Client: The target is an HTH iclR-type domain-containing protein from Actinomycetes, and the sequence may be just one domain of it. The binder is a nanobody, and residues are numbered sequentially along each chain as shown.
Target: MSEIFPDKFTPIERTIVGEAAALLALLGSHSMSVGQLYTEHRQTEASSTYDSFAAALTLLYGAGVLDYRDQIVRVT
Starting design: DVQLQASGGGSVQAGGSLRLSCVASQNISDLYILGWYRQVPGSQRERVALIVSDYINYAGSVEGRFTISRDNAKNSIYLQMNNLKPEDSAVYYCRAVGYGDYWGQGTQVTVSS

Predicted complex (target, then binder):
Amino acid sequence: MSEIFPDKFTPIERTIVGEAAALLALLGSHSMSVGQLYTEHRQTEASSTYDSFAAALTLLYGAGVLDYRDQIVRVT
Amino acid sequence: DVQLQASGGGSVQAGGSLRLSCVASQNISDLYILGWYRQVPGSQRERVALIVSDYINYAGSVEGRFTISRDNAKNSIYLQMNNLKPEDSAVYYCRAVGYGDYWGQGTQVTVSS
Repeated sequence: MSEIFPDKFTPIERTIVGEAAALLALLGSHSMSVGQLYTEHRQTEASSTYDSFAAALTLLYGAGVLDYRDQIVRVT
Repeated sequence: DVQLQASGGGSVQAGGSLRLSCVASQNISDLYILGWYRQVPGSQRERVALIVSDYINYAGSVEGRFTISRDNAKNSIYLQMNNLKPEDSAVYYCRAVGYGDYWGQGTQVTVSS
């Protein structure tokens, strides 16, 4: 699916941003491990790969939107 | 490179309202994260509200009182602040994340009892 024709640089950033939004919605005010977050994310986004999940998580963490401490993530 | 100009701060009594505006120098429709943060002296800058794609997230302390919005045609991000409380007093910064991480210069909000 990933190779989207009219633009060889597919809107992967938009896809990753959309996945990041889904992760934020899943977290809400909760905390969970990265593994638990991935598992729960896959329950609603079965097509998500660990690579796309990790990219979305990295985007949120790099932007300072997530706090990561002792293998637990939460919205900061 | 995106430049952000924040405005709309000021002094208001508790219970009052203010609307903050942030104008970007470039098209905001392709930016990944838009938001408002605030900081009081001596504390860490804290999240107030974010827009990520179609998802809007609020800090619990402002949920139901503040509304973040965007107007892509005006390259602007807004924060409507209702029922203001003294603890809302802070410098408010708008933020945009795209190819870089861009911050406005801040606008002071002061809420007096």
What is this target, and where does the nanobody sit?

Consultant: Domains of this type are best known as DNA-binding parts of bacterial transcription regulators. The starting nanobody is modelled on a largely greasy patch: V17, A21, L24 and A25 on target helices, with V65 and V75 nearby. Binder V52 and Y55 in CDR2 lie against A21 and L24, and Y55 also reaches A25. Binder L50 covers V65, Y32 in CDR1 meets V17, and R47 in the framework meets V75. Three polar contacts surround this: binder D30 forms a salt bridge with target R14, R47 hydrogen-bonds to the backbone of T76, and R95 in CDR3 does the same at A63. All of this is computed: the complexes are predicted structures, and each mutation is judged by how its modelled interface rates, not by a measurement.

Client: The first round pairs S29G in CDR1 with L50E in CDR2. How does it fare?

Consultant: It ranks far lower than the start, so neither mutation is kept. Before the change, S29 only grazes target R14, while L50 rests against V65. Afterwards the model finds no placement it can trust, so there are no new contacts to read. A likely factor is the acid at 50, since a charged side chain suits greasy V65 poorly, but the pair leaves S29G's share open.

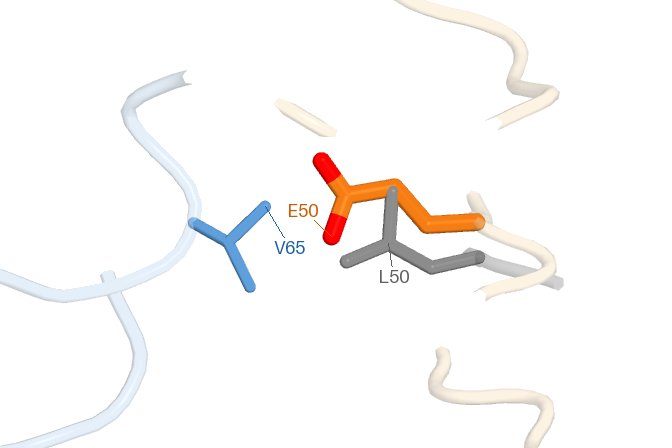
L50E beside target V65, with the old side chain in gray, the new one in orange and the target in blue. Dashes in these pictures mark polar contacts in a single prediction; the text follows the consensus of the predictions, so the two can differ.

Client: Next round, L31F, also in CDR1. What does a larger, aromatic side chain do there?

Consultant: It is expected to help, and F31 joins the working design. L31 has no steady contact with the target, and F31 itself does little more than brush P6. The difference shows around it: the pose shifts, D30 now meets P6, and both Y32 and Y99 reach F9. The gain may come from this resettling of neighbors rather than from F31's own touch.

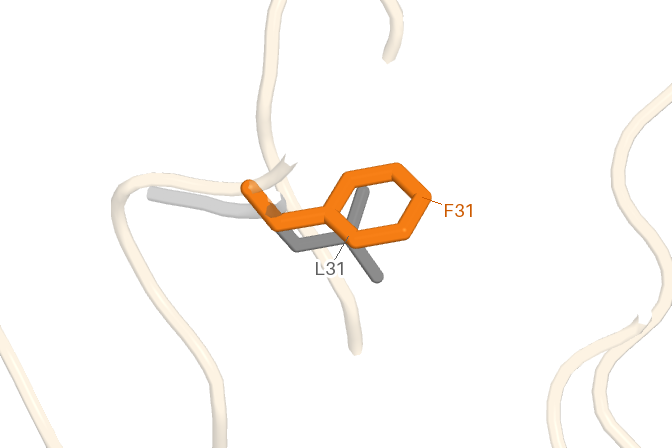
L31F in CDR1, with no target residue close enough to be drawn.

Client: Then two CDR3 mutations together, R95F and Y99D. What is the prediction?

Consultant: A large predicted loss, and the working design stays as it is. R95 had hydrogen-bonded to the backbone of target A63. Y99 had lain against F5, K8 and F9, with hydrogen bonds to E13 and the backbone of K8. With both changed, no reliable pose remains. Phenylalanine's side chain cannot replace arginine's hydrogen bond, which may matter here, though this round cannot separate the two mutations.

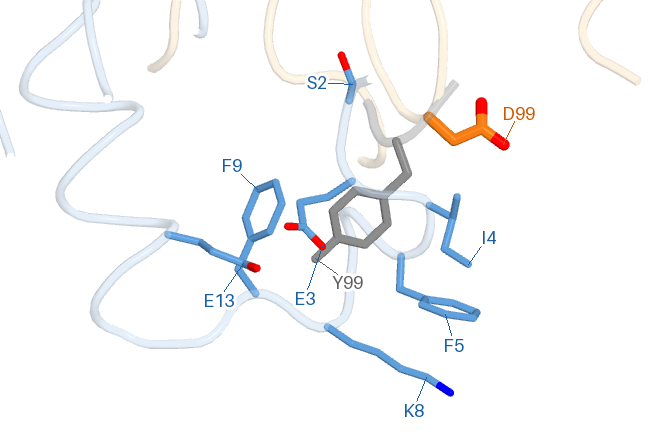
Y99D near target residues F5, K8, F9 and E13.

Client: What about D30M, which swaps an acid in CDR1 for a greasy side chain?

Consultant: It is predicted to be harmless, ranking level with the working design, which keeps D30. The aspartate lies against target F5 and P6; the methionine sits against D7 instead, while Y99 picks up P6. One modest set of contacts seems to be traded for another, which suggests that a negative charge is not essential at this position.

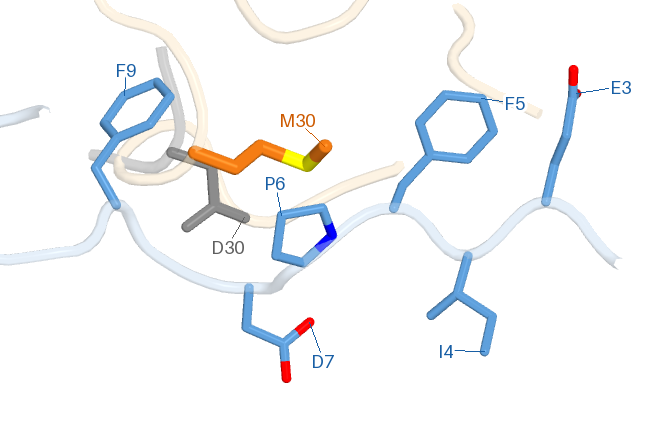
D30M near target residues F5, P6 and D7.

Client: Position 99 comes up again, this time alone, as Y99E. Does the tyrosine matter?

Consultant: Little changes in the predicted ranking, so Y99 stays in place without having proved its worth. E99 loses every steady contact the tyrosine made with F5, K8, F9 and E13. The pose shifts, and D30 also lets go of P6. Contacts at this edge of the target therefore look dispensable. That makes Y99D a less obvious culprit in the earlier pair with R95F, though it doesn't clear it.

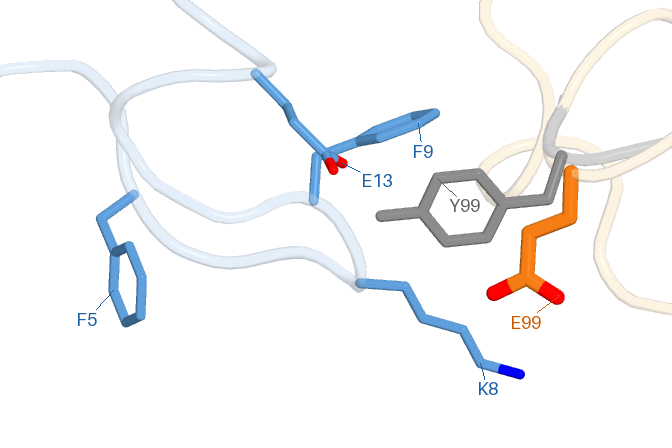
Y99E near target residues F5, K8, F9 and E13.

Client: Now L50I in CDR2 with G100L in CDR3. Isoleucine is a close relative of leucine, so how does the pair do?

Consultant: It ranks lower, and both mutations are dropped. I50 still covers V65, and position 100 has no steady target contact before or after. The visible changes are elsewhere: Y32 gains a hydrogen bond to target E13 but loses L59, D30 loses P6, and Y99 loses F9. The side-chain shape at 50 or the bulk at 100 could be disturbing the fit, and the contacts don't say which.

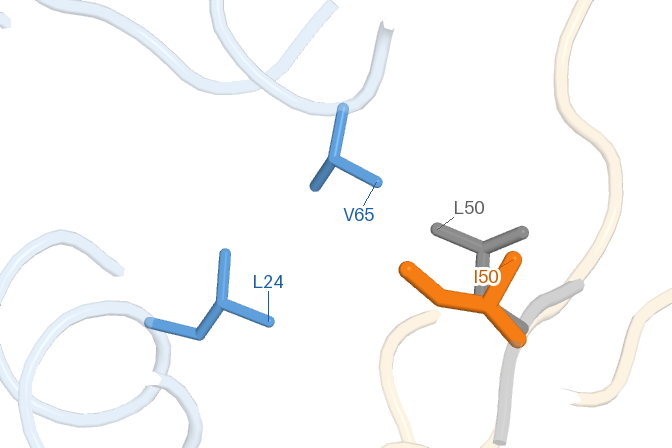
L50I near target residues L24 and V65.

Client: Next, D30Q and Y32E, both in CDR1. What happens?

Consultant: This is expected to hurt badly, so D30 and Y32 remain. Q30 has no steady contact where D30 met F5 and P6. E32 holds on to V17 but gives up F9 and L59, and Y99 loses F9 as well. Replacing an aromatic ring with a charged side chain fits this greasy surroundings poorly, which probably counts against Y32E. Still, the mutations came together, so D30Q may share the blame.

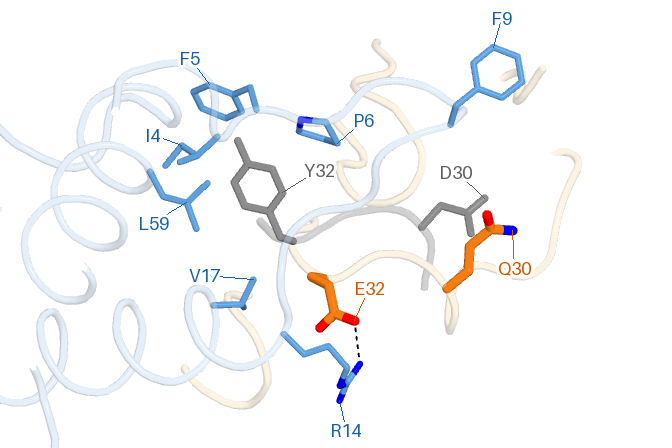
D30Q and Y32E near target residues F5, P6, F9, V17 and L59.

Client: S53F in CDR2 comes with G100S in CDR3. Does a big ring at 53 find a use?

Consultant: The pair brings a large predicted loss and is not kept. F53 does make firmer contact with V17, where the serine only grazed V17 and A21. S100 touches nothing steadily, just like the glycine, and D30 loses P6 as the pose shifts. Phenylalanine is much bulkier than serine, so it may disturb the fit, but the contacts alone don't account for so large a drop.

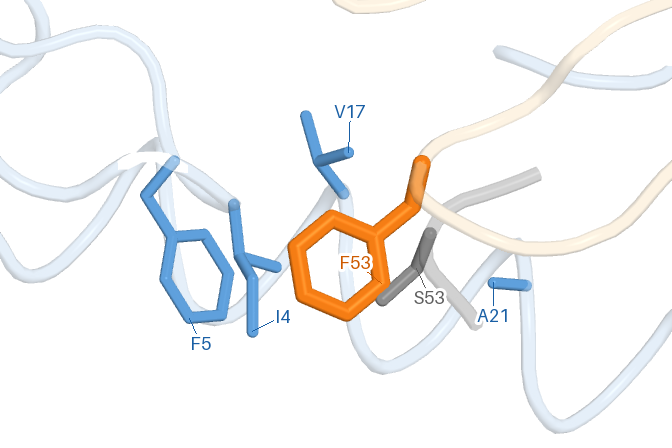
S53F near target residues V17 and A21.

Client: And S53G alone, going smaller instead?

Consultant: No real change is predicted, and the working design keeps S53. G53 still skims V17. The pose moves, with D30 losing P6 and Y32 losing F9, yet the ranking holds. The serine's side chain seems to contribute little here. The loss of D30's contact with P6 also looks affordable, so it is a weak explanation for the previous drop.

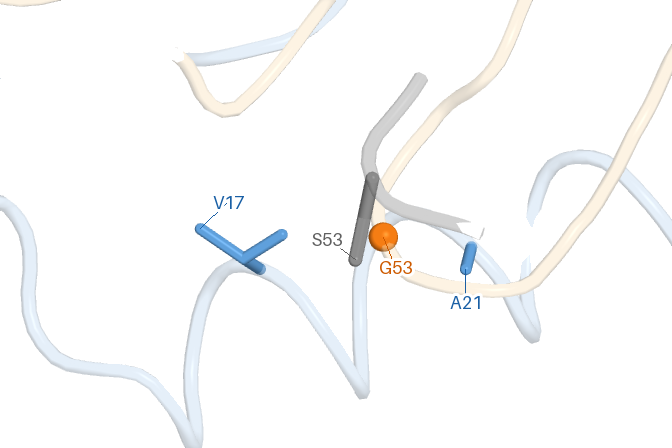
S53G near target residues V17 and A21.

Client: This round joins N57R in CDR2 with V97F in CDR3. Do the larger side chains earn their space?

Consultant: They are predicted to be helpful as a pair, and both enter the working design beside F31. N57 only skimmed V75; R57 lies against it and hydrogen-bonds to the backbone of G28. V97 had no steady contact, whereas F97 covers G62 and A63. I33 also meets L59, and R47 hydrogen-bonds to T76, while D30 loses P6 and Y99 loses F9. Longer reach at 57 and more greasy surface at 97 are both plausible reasons, but the credit can't be divided.

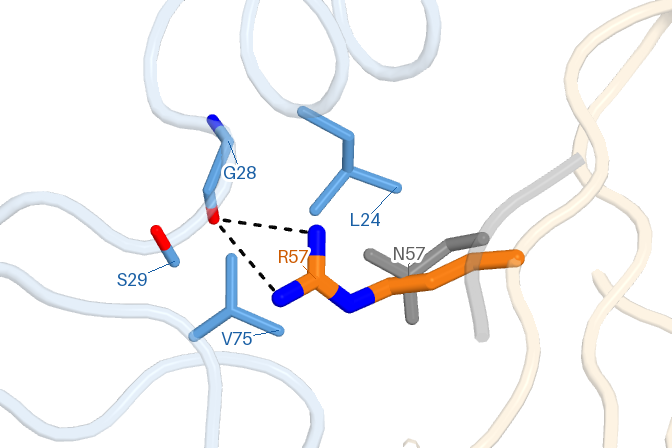
N57R near target residues G28, S29 and V75.

Client: D30Q returns, now with G100D in CDR3. What is the verdict?

Consultant: The pair ranks higher, so Q30 and D100 join F31, R57 and F97. Neither new side chain makes steady contact with the target, and Q30 even gives up D30's contact with K8. What improves is Y32, which now lies against I12 and hydrogen-bonds to its backbone, while I33 loses L59. That may be part of the gain, but the contacts don't show how either mutation brings it about. D30Q is at least tolerable in this setting, which shifts suspicion for the earlier CDR1 loss toward Y32E.

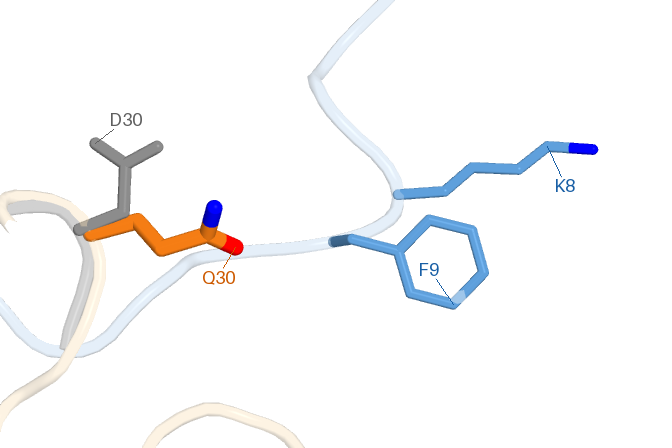
D30Q near target residues K8 and F9.

Client: Y55W in CDR2 trades one aromatic for a larger one. Is that a fair exchange?

Consultant: No, a large loss is predicted, and Y55 stays. Oddly, W55 keeps all three of the tyrosine's partners: A21, L24 and A25. S53 even gains V17, though R57 loses V75. Tryptophan's extra bulk may strain the fit here, but the contact list explains little of the drop.

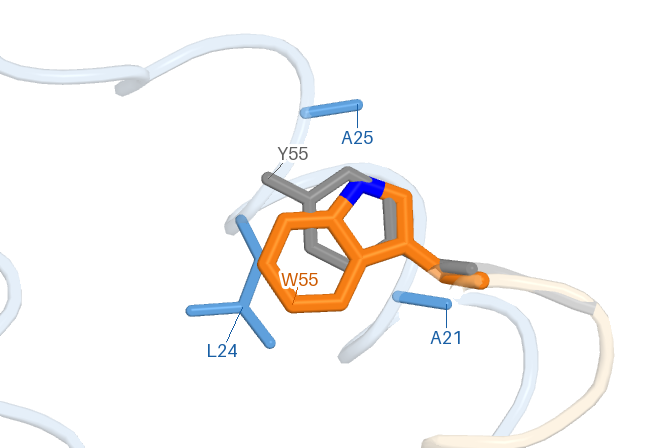
Y55W near target residues A21, L24 and A25.

Client: L50E is back, joined by R95N in CDR3. How does this pair rank?

Consultant: Far lower, and the working design is unchanged. L50 had covered V65, and R95 had hydrogen-bonded to the backbone of A63; with both replaced, the model offers no trustworthy pose. An acid facing greasy V65 is again a reasonable suspect. Asparagine is polar but shorter than arginine, and its share can't be separated.

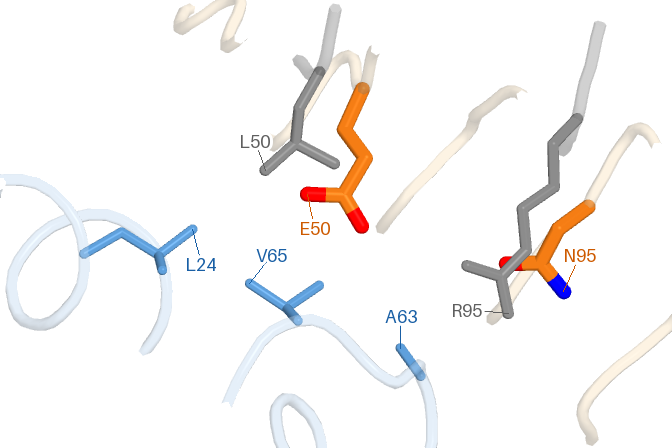
L50E and R95N near target residues L24, A63 and V65.

Client: Y32N changes the CDR1 tyrosine alone. What does that show?

Consultant: It is expected to hurt, to a plain rather than drastic degree, so Y32 is kept. N32 still touches V17 and L59, but both the hydrogen bond to I12's backbone and the contact with I12's side chain vanish. Asparagine is smaller and lacks the ring, which probably explains the lost reach.

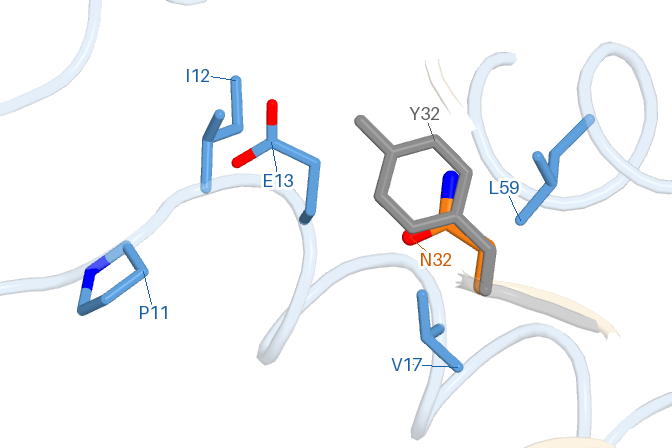
Y32N near target residues I12, V17 and L59.

Client: Y55G and R57G strip two CDR2 side chains at once. What follows?

Consultant: A severe predicted loss, and both side chains remain. G55 only grazes A21, where Y55 had covered A21, L24 and A25. G57 loses V75 and the hydrogen bond to G28's backbone, and R47 loses its bond to T76. New contacts from V52 to A20 and from S53 to V17 don't make up for this. Glycine has no side chain to fill the space, though the round can't weigh one position against the other.

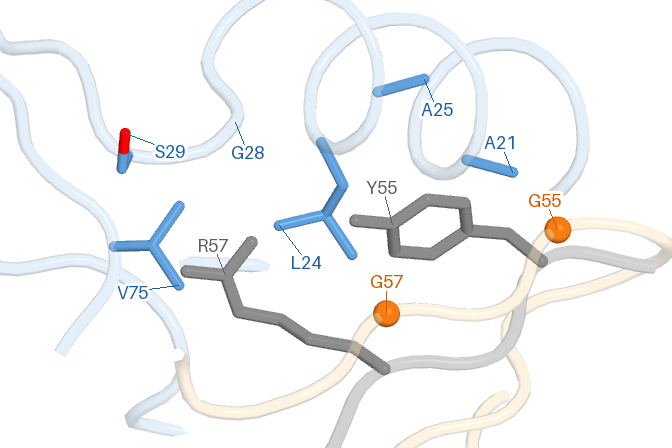
Y55G and R57G near target residues A21, L24, A25, G28 and V75.

Client: And Y32V with Y55R, which replaces both tyrosines?

Consultant: The pair is predicted to be very harmful, so neither is adopted. Y32 had held I12, V17 and L59, and Y55 had held A21, L24 and A25. No dependable pose survives their replacement. Both positions lose an aromatic ring, which is the likeliest common thread, but the damage can't be shared out between them.

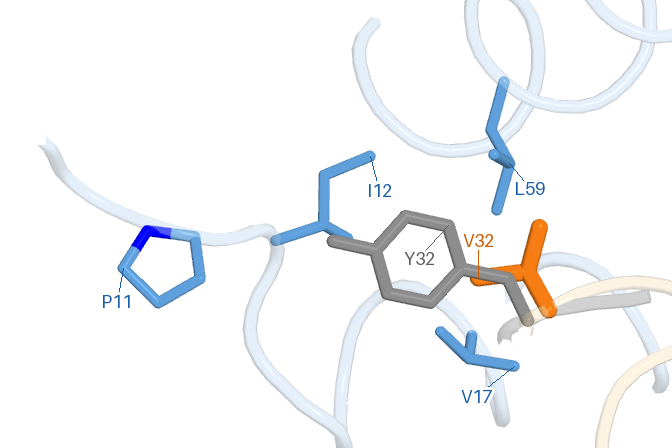
Y32V laid onto the earlier design's pose, near target residues I12, V17 and L59.

Client: Which design stands as the overall best?

Consultant: The one carrying D30Q, L31F, N57R, V97F and G100D. It ranks far higher than the start, with a confidently modelled interface, though whether it really binds is unknown.
Final design: DVQLQASGGGSVQAGGSLRLSCVASQNISQFYILGWYRQVPGSQRERVALIVSDYIRYAGSVEGRFTISRDNAKNSIYLQMNNLKPEDSAVYYCRAFGYDDYWGQGTQVTVSS

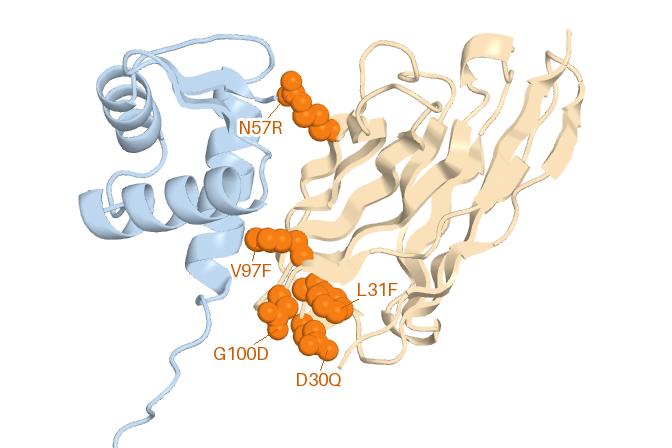
The whole final complex, with the target in pale blue, the binder in pale orange and the changed side chains as orange spheres.

Client: So what does this target want from a binder?

Consultant: The predictions favor a snug, mostly greasy fit with a few well-placed hydrogen bonds. Tyrosine is the best choice tried at 32 and 55: Y32N and Y55W each rank lower alone, and every other replacement there sits in a losing pair. At 50, leucine against V65 looks best, and an acid is worth avoiding, although 50 was only ever changed alongside another position. The same caution applies to R95, whose bond to A63's backbone is missing from both losing pairs that alter it.

Arginine at 57 and phenylalanine at 97 are favored together, reaching G28 and V75 on one side and G62 and A63 on the other. Phenylalanine at 31 is favored on its own, despite little direct contact. At 53, small is safe, and a bulky ring is doubtful. Positions 30 and 99 look forgiving, since D30M and Y99E change little, while position 100 remains unresolved because it only ever changed in company. V52 and R47 also contact the target but were never varied, so keeping them is the cautious choice.

The broader lesson is that keeping a contact is not enough: W55 touches everything Y55 does and still ranks far lower.